# Shaping a nanobody against a Streptosporangium DUF2188 protein

The starting design is a nanobody that lies across the helices and strands of its target, a DUF2188 domain-containing protein from Streptosporangium. Every structure and binding outcome here is computed, not measured.

Target: MTQTKSDSSVSVIPGWRVILSDRGRMWASRVVPFTESQFDAGAERTVDADTLEELRAEVDRQEAVAAGDLRTP

Starting nanobody: QVQLQESGGGLVQAGGSLRLSCAASGSTSGIHNMDWDRQAPGKQRELVATINKGGDPIYADSVKGRFTISRDNAKNTVYLQMNSLKPEDTAVYYCNAFKRYRDGGARRYWGQGTQVTVSS

Structure prediction before any mutation:
């Protein structure tokens, strides 16, 4: 059977599971947790935003913080 | 909710210095990283520096060695000391804070921005 719309949206941010909550919040959780040192640098595994575009930007920032390298496109 | 107020922007000659400040108010419990972003006309906003709750900074390569981010946790305030300014640093600078909520999730709050103009 075809899965719900939320299942199809999970794949839109590679390496992160994306879910639209009952209250209309969008959140993303990284499939592979950050290491302790990445967490200490300020990277958060689970983030939320009002739109997919904001969520994607936030995920990108978390990956940059975790890498210790703020170079972004 | 979190409110952020930037100050310290202005016009400065190349080679000069400015110090930006940003005070967070409102529901500030749970604020973790505090960041400075900038956006020059016609360009995408870029992350310039971030500082974690422990005071450990990370910088964009374009500002390393010239800019210093710091924070005063007691005042919920983040600073950006900008030295050796270049015309390329001209932009609106945005303070922003990343807050964790007890019920899960974490959200970013943005200030209104402050203009920095570096004349040659």

Numbering is sequential along each chain. The binder's D35 and D37 form salt bridges with target R61, while its L47 and I58 rest against target L70. Its CDR3 loop meets the target's acidic E44, D48, D50 and E58. Each mutant is compared with the current lead, initially this design.

## CDR3 and the acidic surface

Binder T50 grazes target V65 and L70, and R108 pairs with target E58. Is the mutant with T50->F and R108->W predicted to bind more weakly or more strongly? Far more weakly, the prediction says. No reliable pose emerges. Added bulk or the lost charge could be responsible.

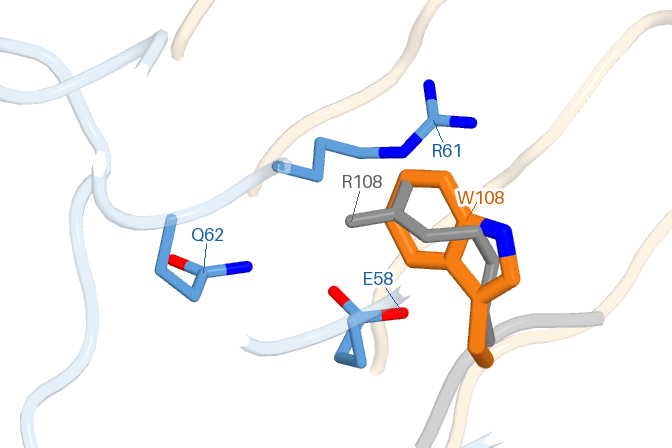
R108->W is overlaid on the lead's pose near E58, R61 and Q62, with the old side chain gray, the new one orange and target residues blue. Here and below, any dashes link polar atoms that lie close in one sampled model; a bond that most other predictions lack is treated as absent in the text.

Binder R100 forms a salt bridge with target E44. Does predicted binding rise after R100->N with T50->F? No, it falls steeply, again without a convincing pose. Asparagine cannot keep the bridge, but T50->F, common to both mutants, is also a suspect.

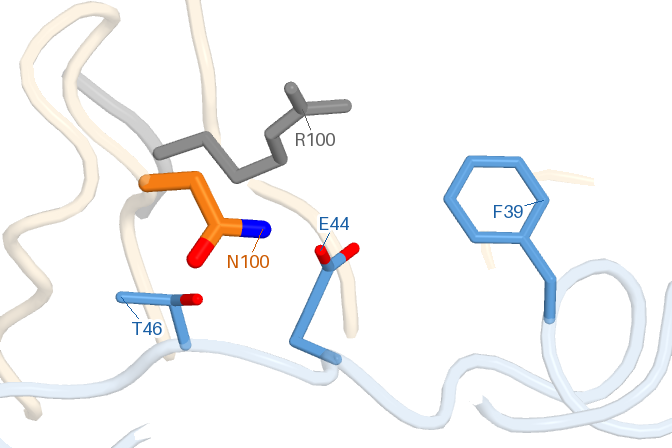
R100->N is overlaid on the lead's pose near target F39, E44 and T46.

Besides pairing with target E58, R108 lies against the like-charged R61. Is R108->S alone an improvement? No, it is a large predicted regression, with no dependable pose. The arginine's reach and attraction to E58 apparently outweigh any repulsion.

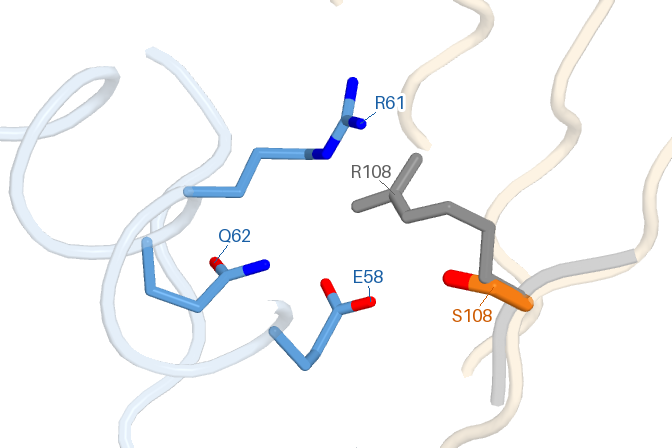
R108->S is overlaid on the lead's pose near target E58, R61 and Q62.

## CDR1 and its partners

Binder N33 hydrogen-bonds to the backbone of target A41, and A106 bonds through its own backbone to target D48. Would N33->T with A106->K loosen the predicted grip? No, the modelled grip stays about the same, and the lead stands. T33 touches target V65 and K106 pairs with E44, while binder H32 gains a bond to target D40 and N52 loses one. The trades seem to cancel.

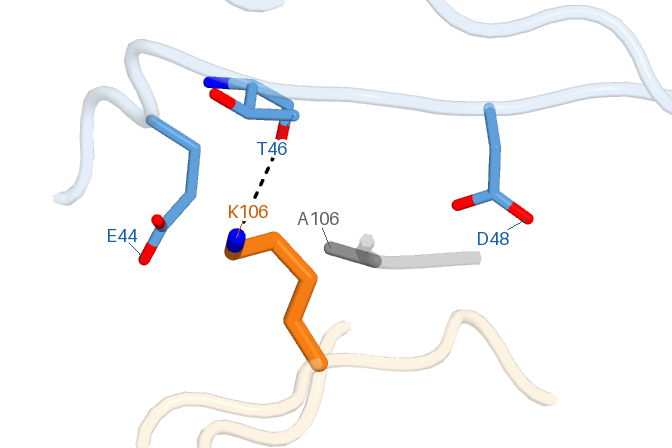
A106->K is shown with target E44, T46 and D48.

Binder Y59 only brushes target L70. With Y59->F and N33->L, at the residue bonded to target A41, would predicted binding be weaker or stronger? Much weaker, by prediction. The pose shifts, L33 meets target W27, and F59 has no steady partner. Leucine's side chain cannot hydrogen-bond, which may contribute, though threonine lost that bond in a mutant that fared as well as the lead.

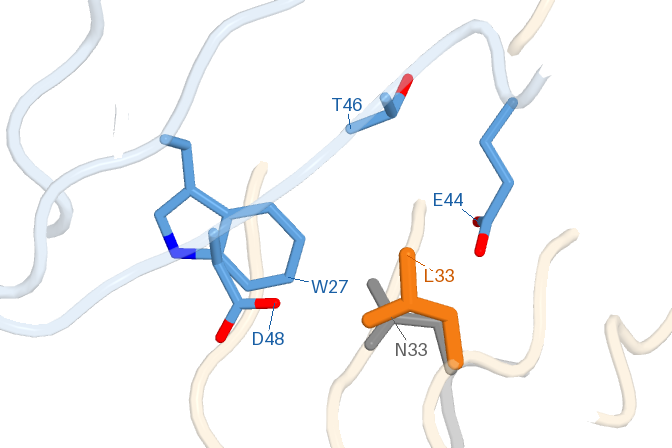
N33->L is shown, old binder overlaid, with target W27, E44, T46 and D48.

## The CDR3 loop and the CDR2 patch

Binder Y101 and R102 make no lasting target contact. Does predicted binding rise after Y101->L with R102->D? Yes, it rises, and this mutant becomes the current lead. L101 merely grazes target D48 and D102 has no steady partner, but neighbouring D103 gains a salt bridge with target R25. The pair may act by repositioning the loop.

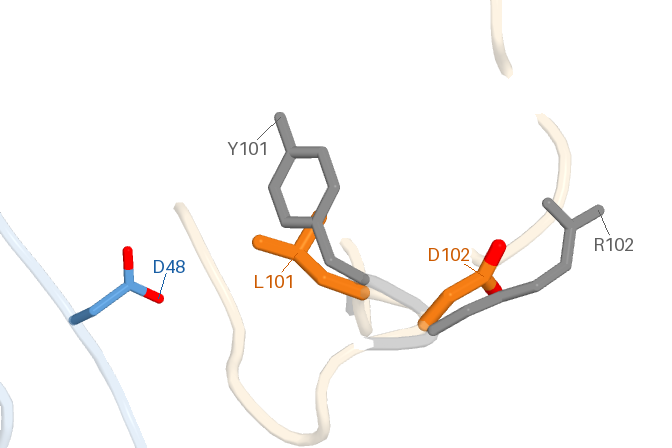
Y101->L and R102->D are shown with target D48.

Binder F98 lies against target E44, V47, E58 and Q62, while R107 pairs with target D48 and D50. Is F98->R with R107->A an improvement? No, the model gives a severe regression and no trustworthy pose. Moving a positive charge to a packing position apparently cannot replace the ring and bridges given up.

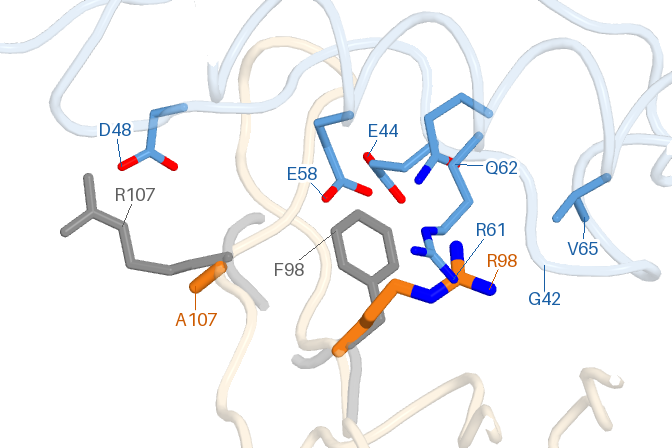
F98->R and R107->A are overlaid on the lead's pose near target G42, E44, D48, E58, R61, Q62 and V65.

Binder I58 sits against target G68 and L70. Would I58->V loosen the modelled grip? Yes, the predicted grip loosens. Valine touches the same residues, so the contact partners do not explain it; the shorter side chain may simply cover them less well.

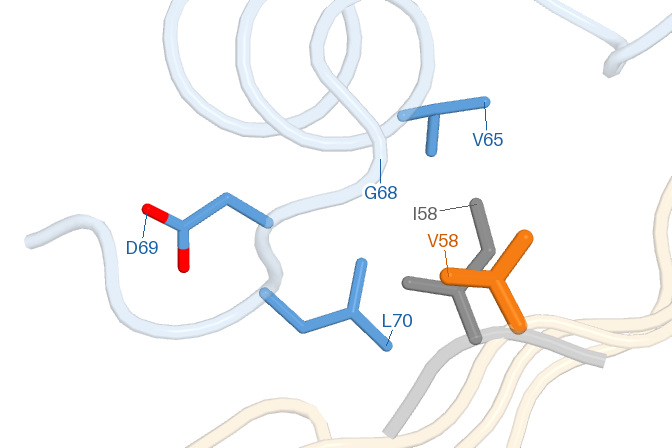
I58->V is shown with target V65, G68, D69 and L70.

Binder D103 pairs with target R25 and rests on W27. Is the D103->N mutant predicted to bind more weakly or more strongly? More weakly, as computed. N103 holds neither contact, and binder A106 loses a hydrogen bond to target D48. Asparagine may keep aspartate's bulk in the loop without the charge that anchored it.

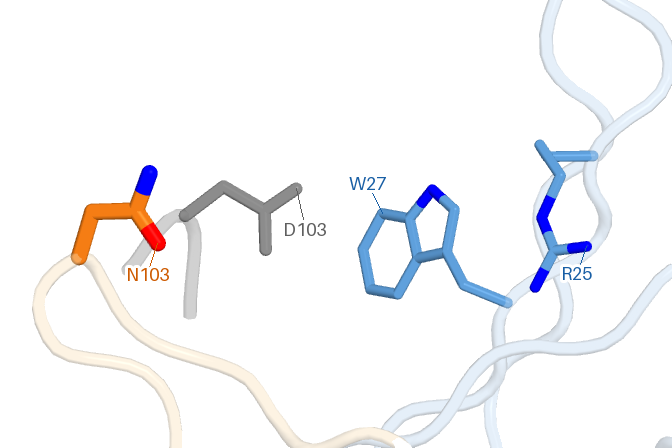
D103->N is shown with target R25 and W27.

Consider again F98, against target E44, V47, E58 and Q62. Does predicted binding rise after F98->L? Yes, it rises, and the replacement is carried forward. L98 touches only E44, and binder N33 loses its bond to target A41. The contacts do not account for the gain; perhaps a smaller side chain lets the surfaces settle together.

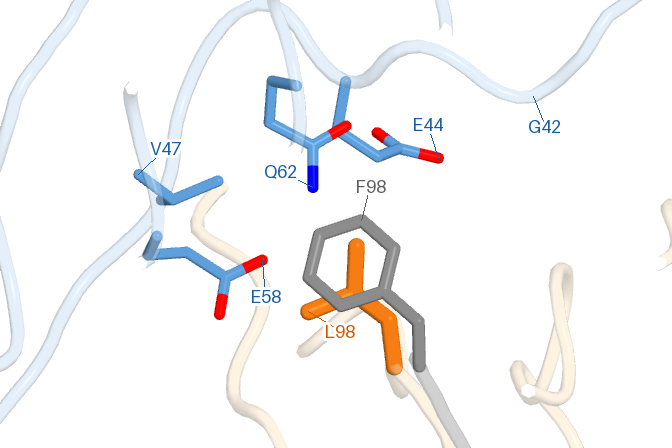
F98->L is shown with target G42, E44, V47, E58 and Q62.

I58 now covers target V65, G68 and L70, which Y59 just reaches. Is I58->L with Y59->F an improvement? No, predicted binding is neither better nor worse, so the lead is kept. Both residues retain their partners, suggesting that a hydrophobe of equal size serves at 58 and that the tyrosine hydroxyl adds little.

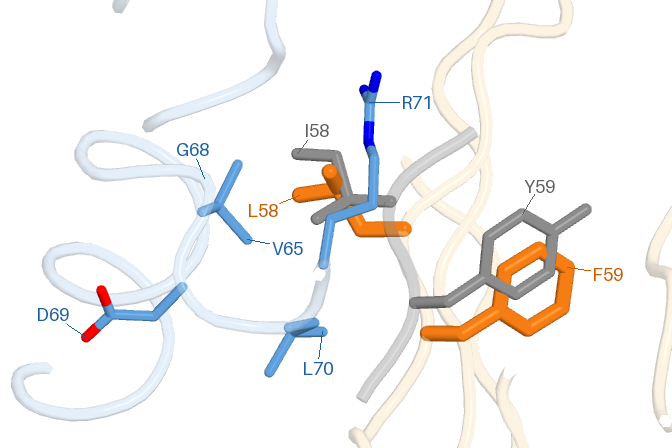
I58->L and Y59->F are shown with target V65, G68, D69, L70 and R71.

With I58 on that same patch and L98 on target E44, would I58->D with L98->I loosen the predicted grip? Yes, the modelled grip loosens greatly. The pose shifts, D58 keeps only L70, and binder R107 loses target D48. A carboxylate probably suits this nonpolar patch poorly, though I98, still touching E44, may share the blame.

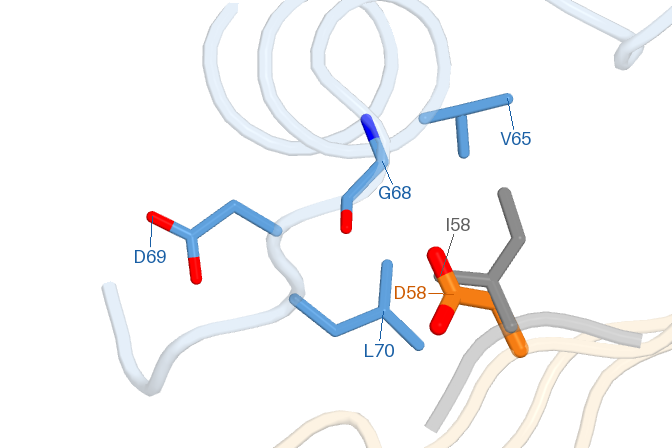
I58->D is shown with target V65, G68, D69 and L70.

## Around target E44 and D48

Binder L98 touches only target E44. Would L98->Y make predicted binding weaker or stronger? Far weaker, as modelled. Y98 adds packing on target V47 and E58 and hydrogen bonds to D48, but the pose shifts and binder R100 stops packing on target F39 and E44. The new bonds seem to come at the neighbours' expense.

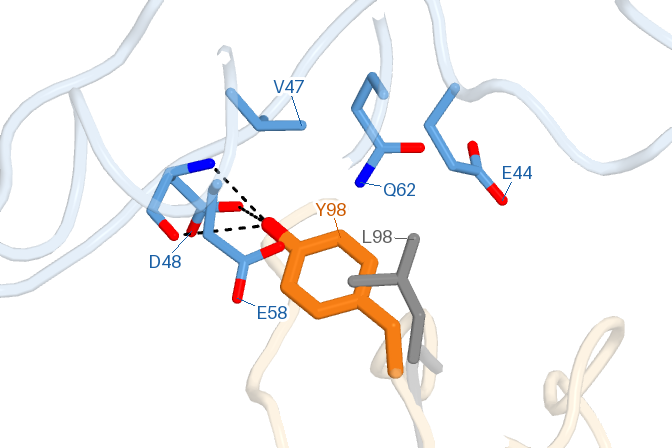
L98->Y is shown with target E44, V47, D48, E58 and Q62.

L98 rests on target E44, and R107 bridges to D48 and D50. Does predicted binding rise after L98->F with R107->M? No, it falls sharply. F98 regains its former contacts, while M107 lies against target R25 and forms no bridges. Phenylalanine has already trailed leucine, and the lost charge probably deepens the drop.

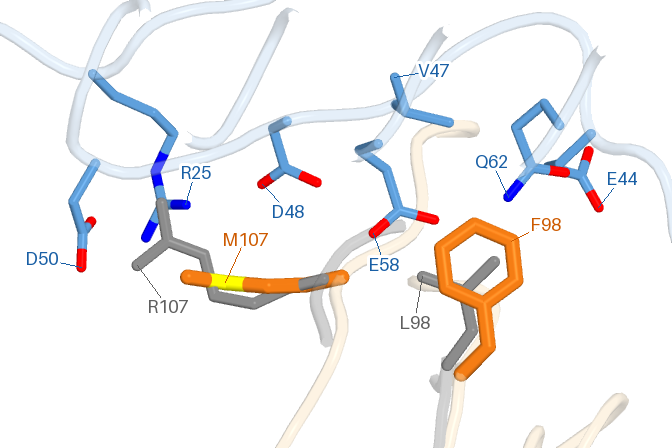
R107->M and L98->F are shown with target R25, E44, V47, D48, D50, E58 and Q62.

Binder R100 lies on target F39 and pairs with E44, while Y59 skims target L70. Is Y59->W with R100->D an improvement? No, it is a large predicted regression, and the pose becomes uncertain. Aspartate would be expected to repel E44, though the tryptophan's part is not isolated.

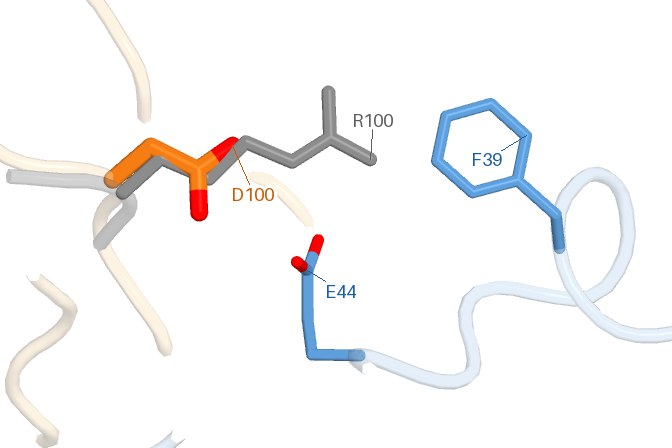
R100->D is overlaid on the lead's pose near target F39 and E44.

D103 contacts target R25 and W27, while A106 touches target E44 and bonds backbone to backbone with T46 and D48. Would D103->G with A106->G loosen the modelled grip? No, the predicted grip tightens, giving a new lead. G103 has no steady contact, and R107 loses target D50, but G106 keeps the backbone bonds. Binder N52 and R100 gain bonds to the backbones of target A41 and A43. The glycines may let the loop settle in a way asparagine could not, making the R25 bridge dispensable.

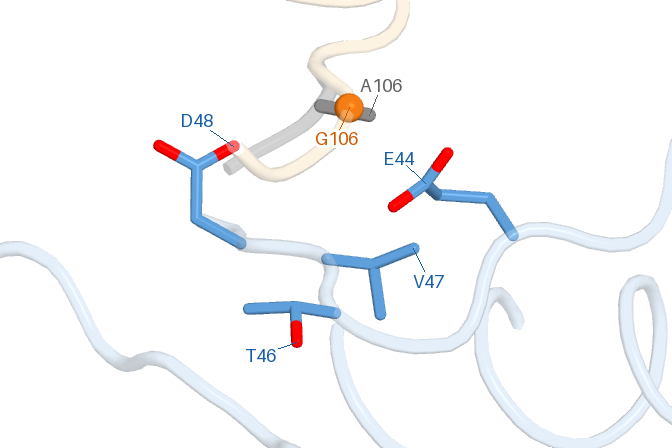
A106->G is shown with target E44, T46, V47 and D48.

L98 still rests on target E44, and D102 has no steady partner. Is the mutant with L98->A and D102->S predicted to bind more weakly or more strongly? Much more weakly, the model indicates. The binder adopts a different pose, with A98 against target G42 and S102 still unengaged. Alanine may be too small, although serine could also alter the loop.

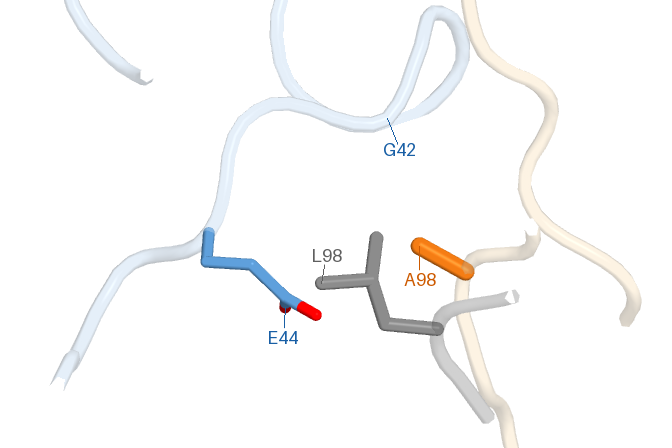
L98->A is shown, old binder overlaid, with target G42 and E44.

## The whole interface

The best design carries F98->L, Y101->L, R102->D, D103->G and A106->G. It is predicted to bind far better than the start, with a confidently modelled interface.

Final nanobody: QVQLQESGGGLVQAGGSLRLSCAASGSTSGIHNMDWDRQAPGKQRELVATINKGGDPIYADSVKGRFTISRDNAKNTVYLQMNSLKPEDTAVYYCNALKRLDGGGGRRYWGQGTQVTVSS

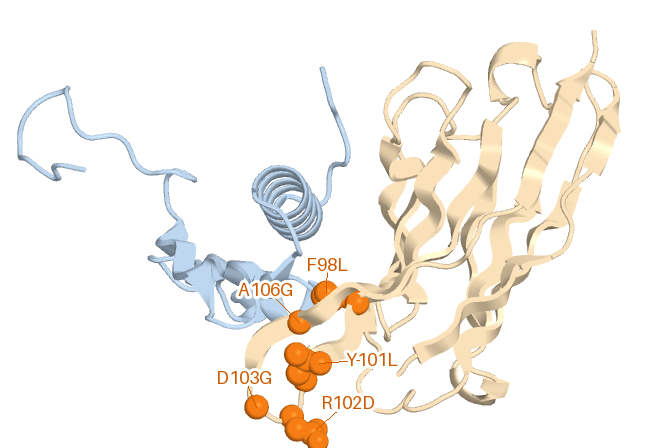
The final complex shows the target in pale blue, the binder in pale orange and the changed side chains as orange spheres.

The predictions favor binder arginines at 100, 107 and 108, facing target E44, D48 and E58; only 108 was changed alone. Binder D35 and D37 pair with target R61, and L47 rests on R61 and L70, though none was varied. Position 58 prefers isoleucine, or probably leucine, against target L70. Position 98 does best with leucine, and glycines at 103 and 106 work as a pair, preserving backbone bonds to target T46 and D48.

The same predictions argue against removing those arginines, shortening 58 or putting an aromatic ring at 98. Evidence against bulk at 50, charge at 58 and alanine at 98 comes only from combined replacements. On this target, a side chain that touches more residues does not necessarily improve predicted binding.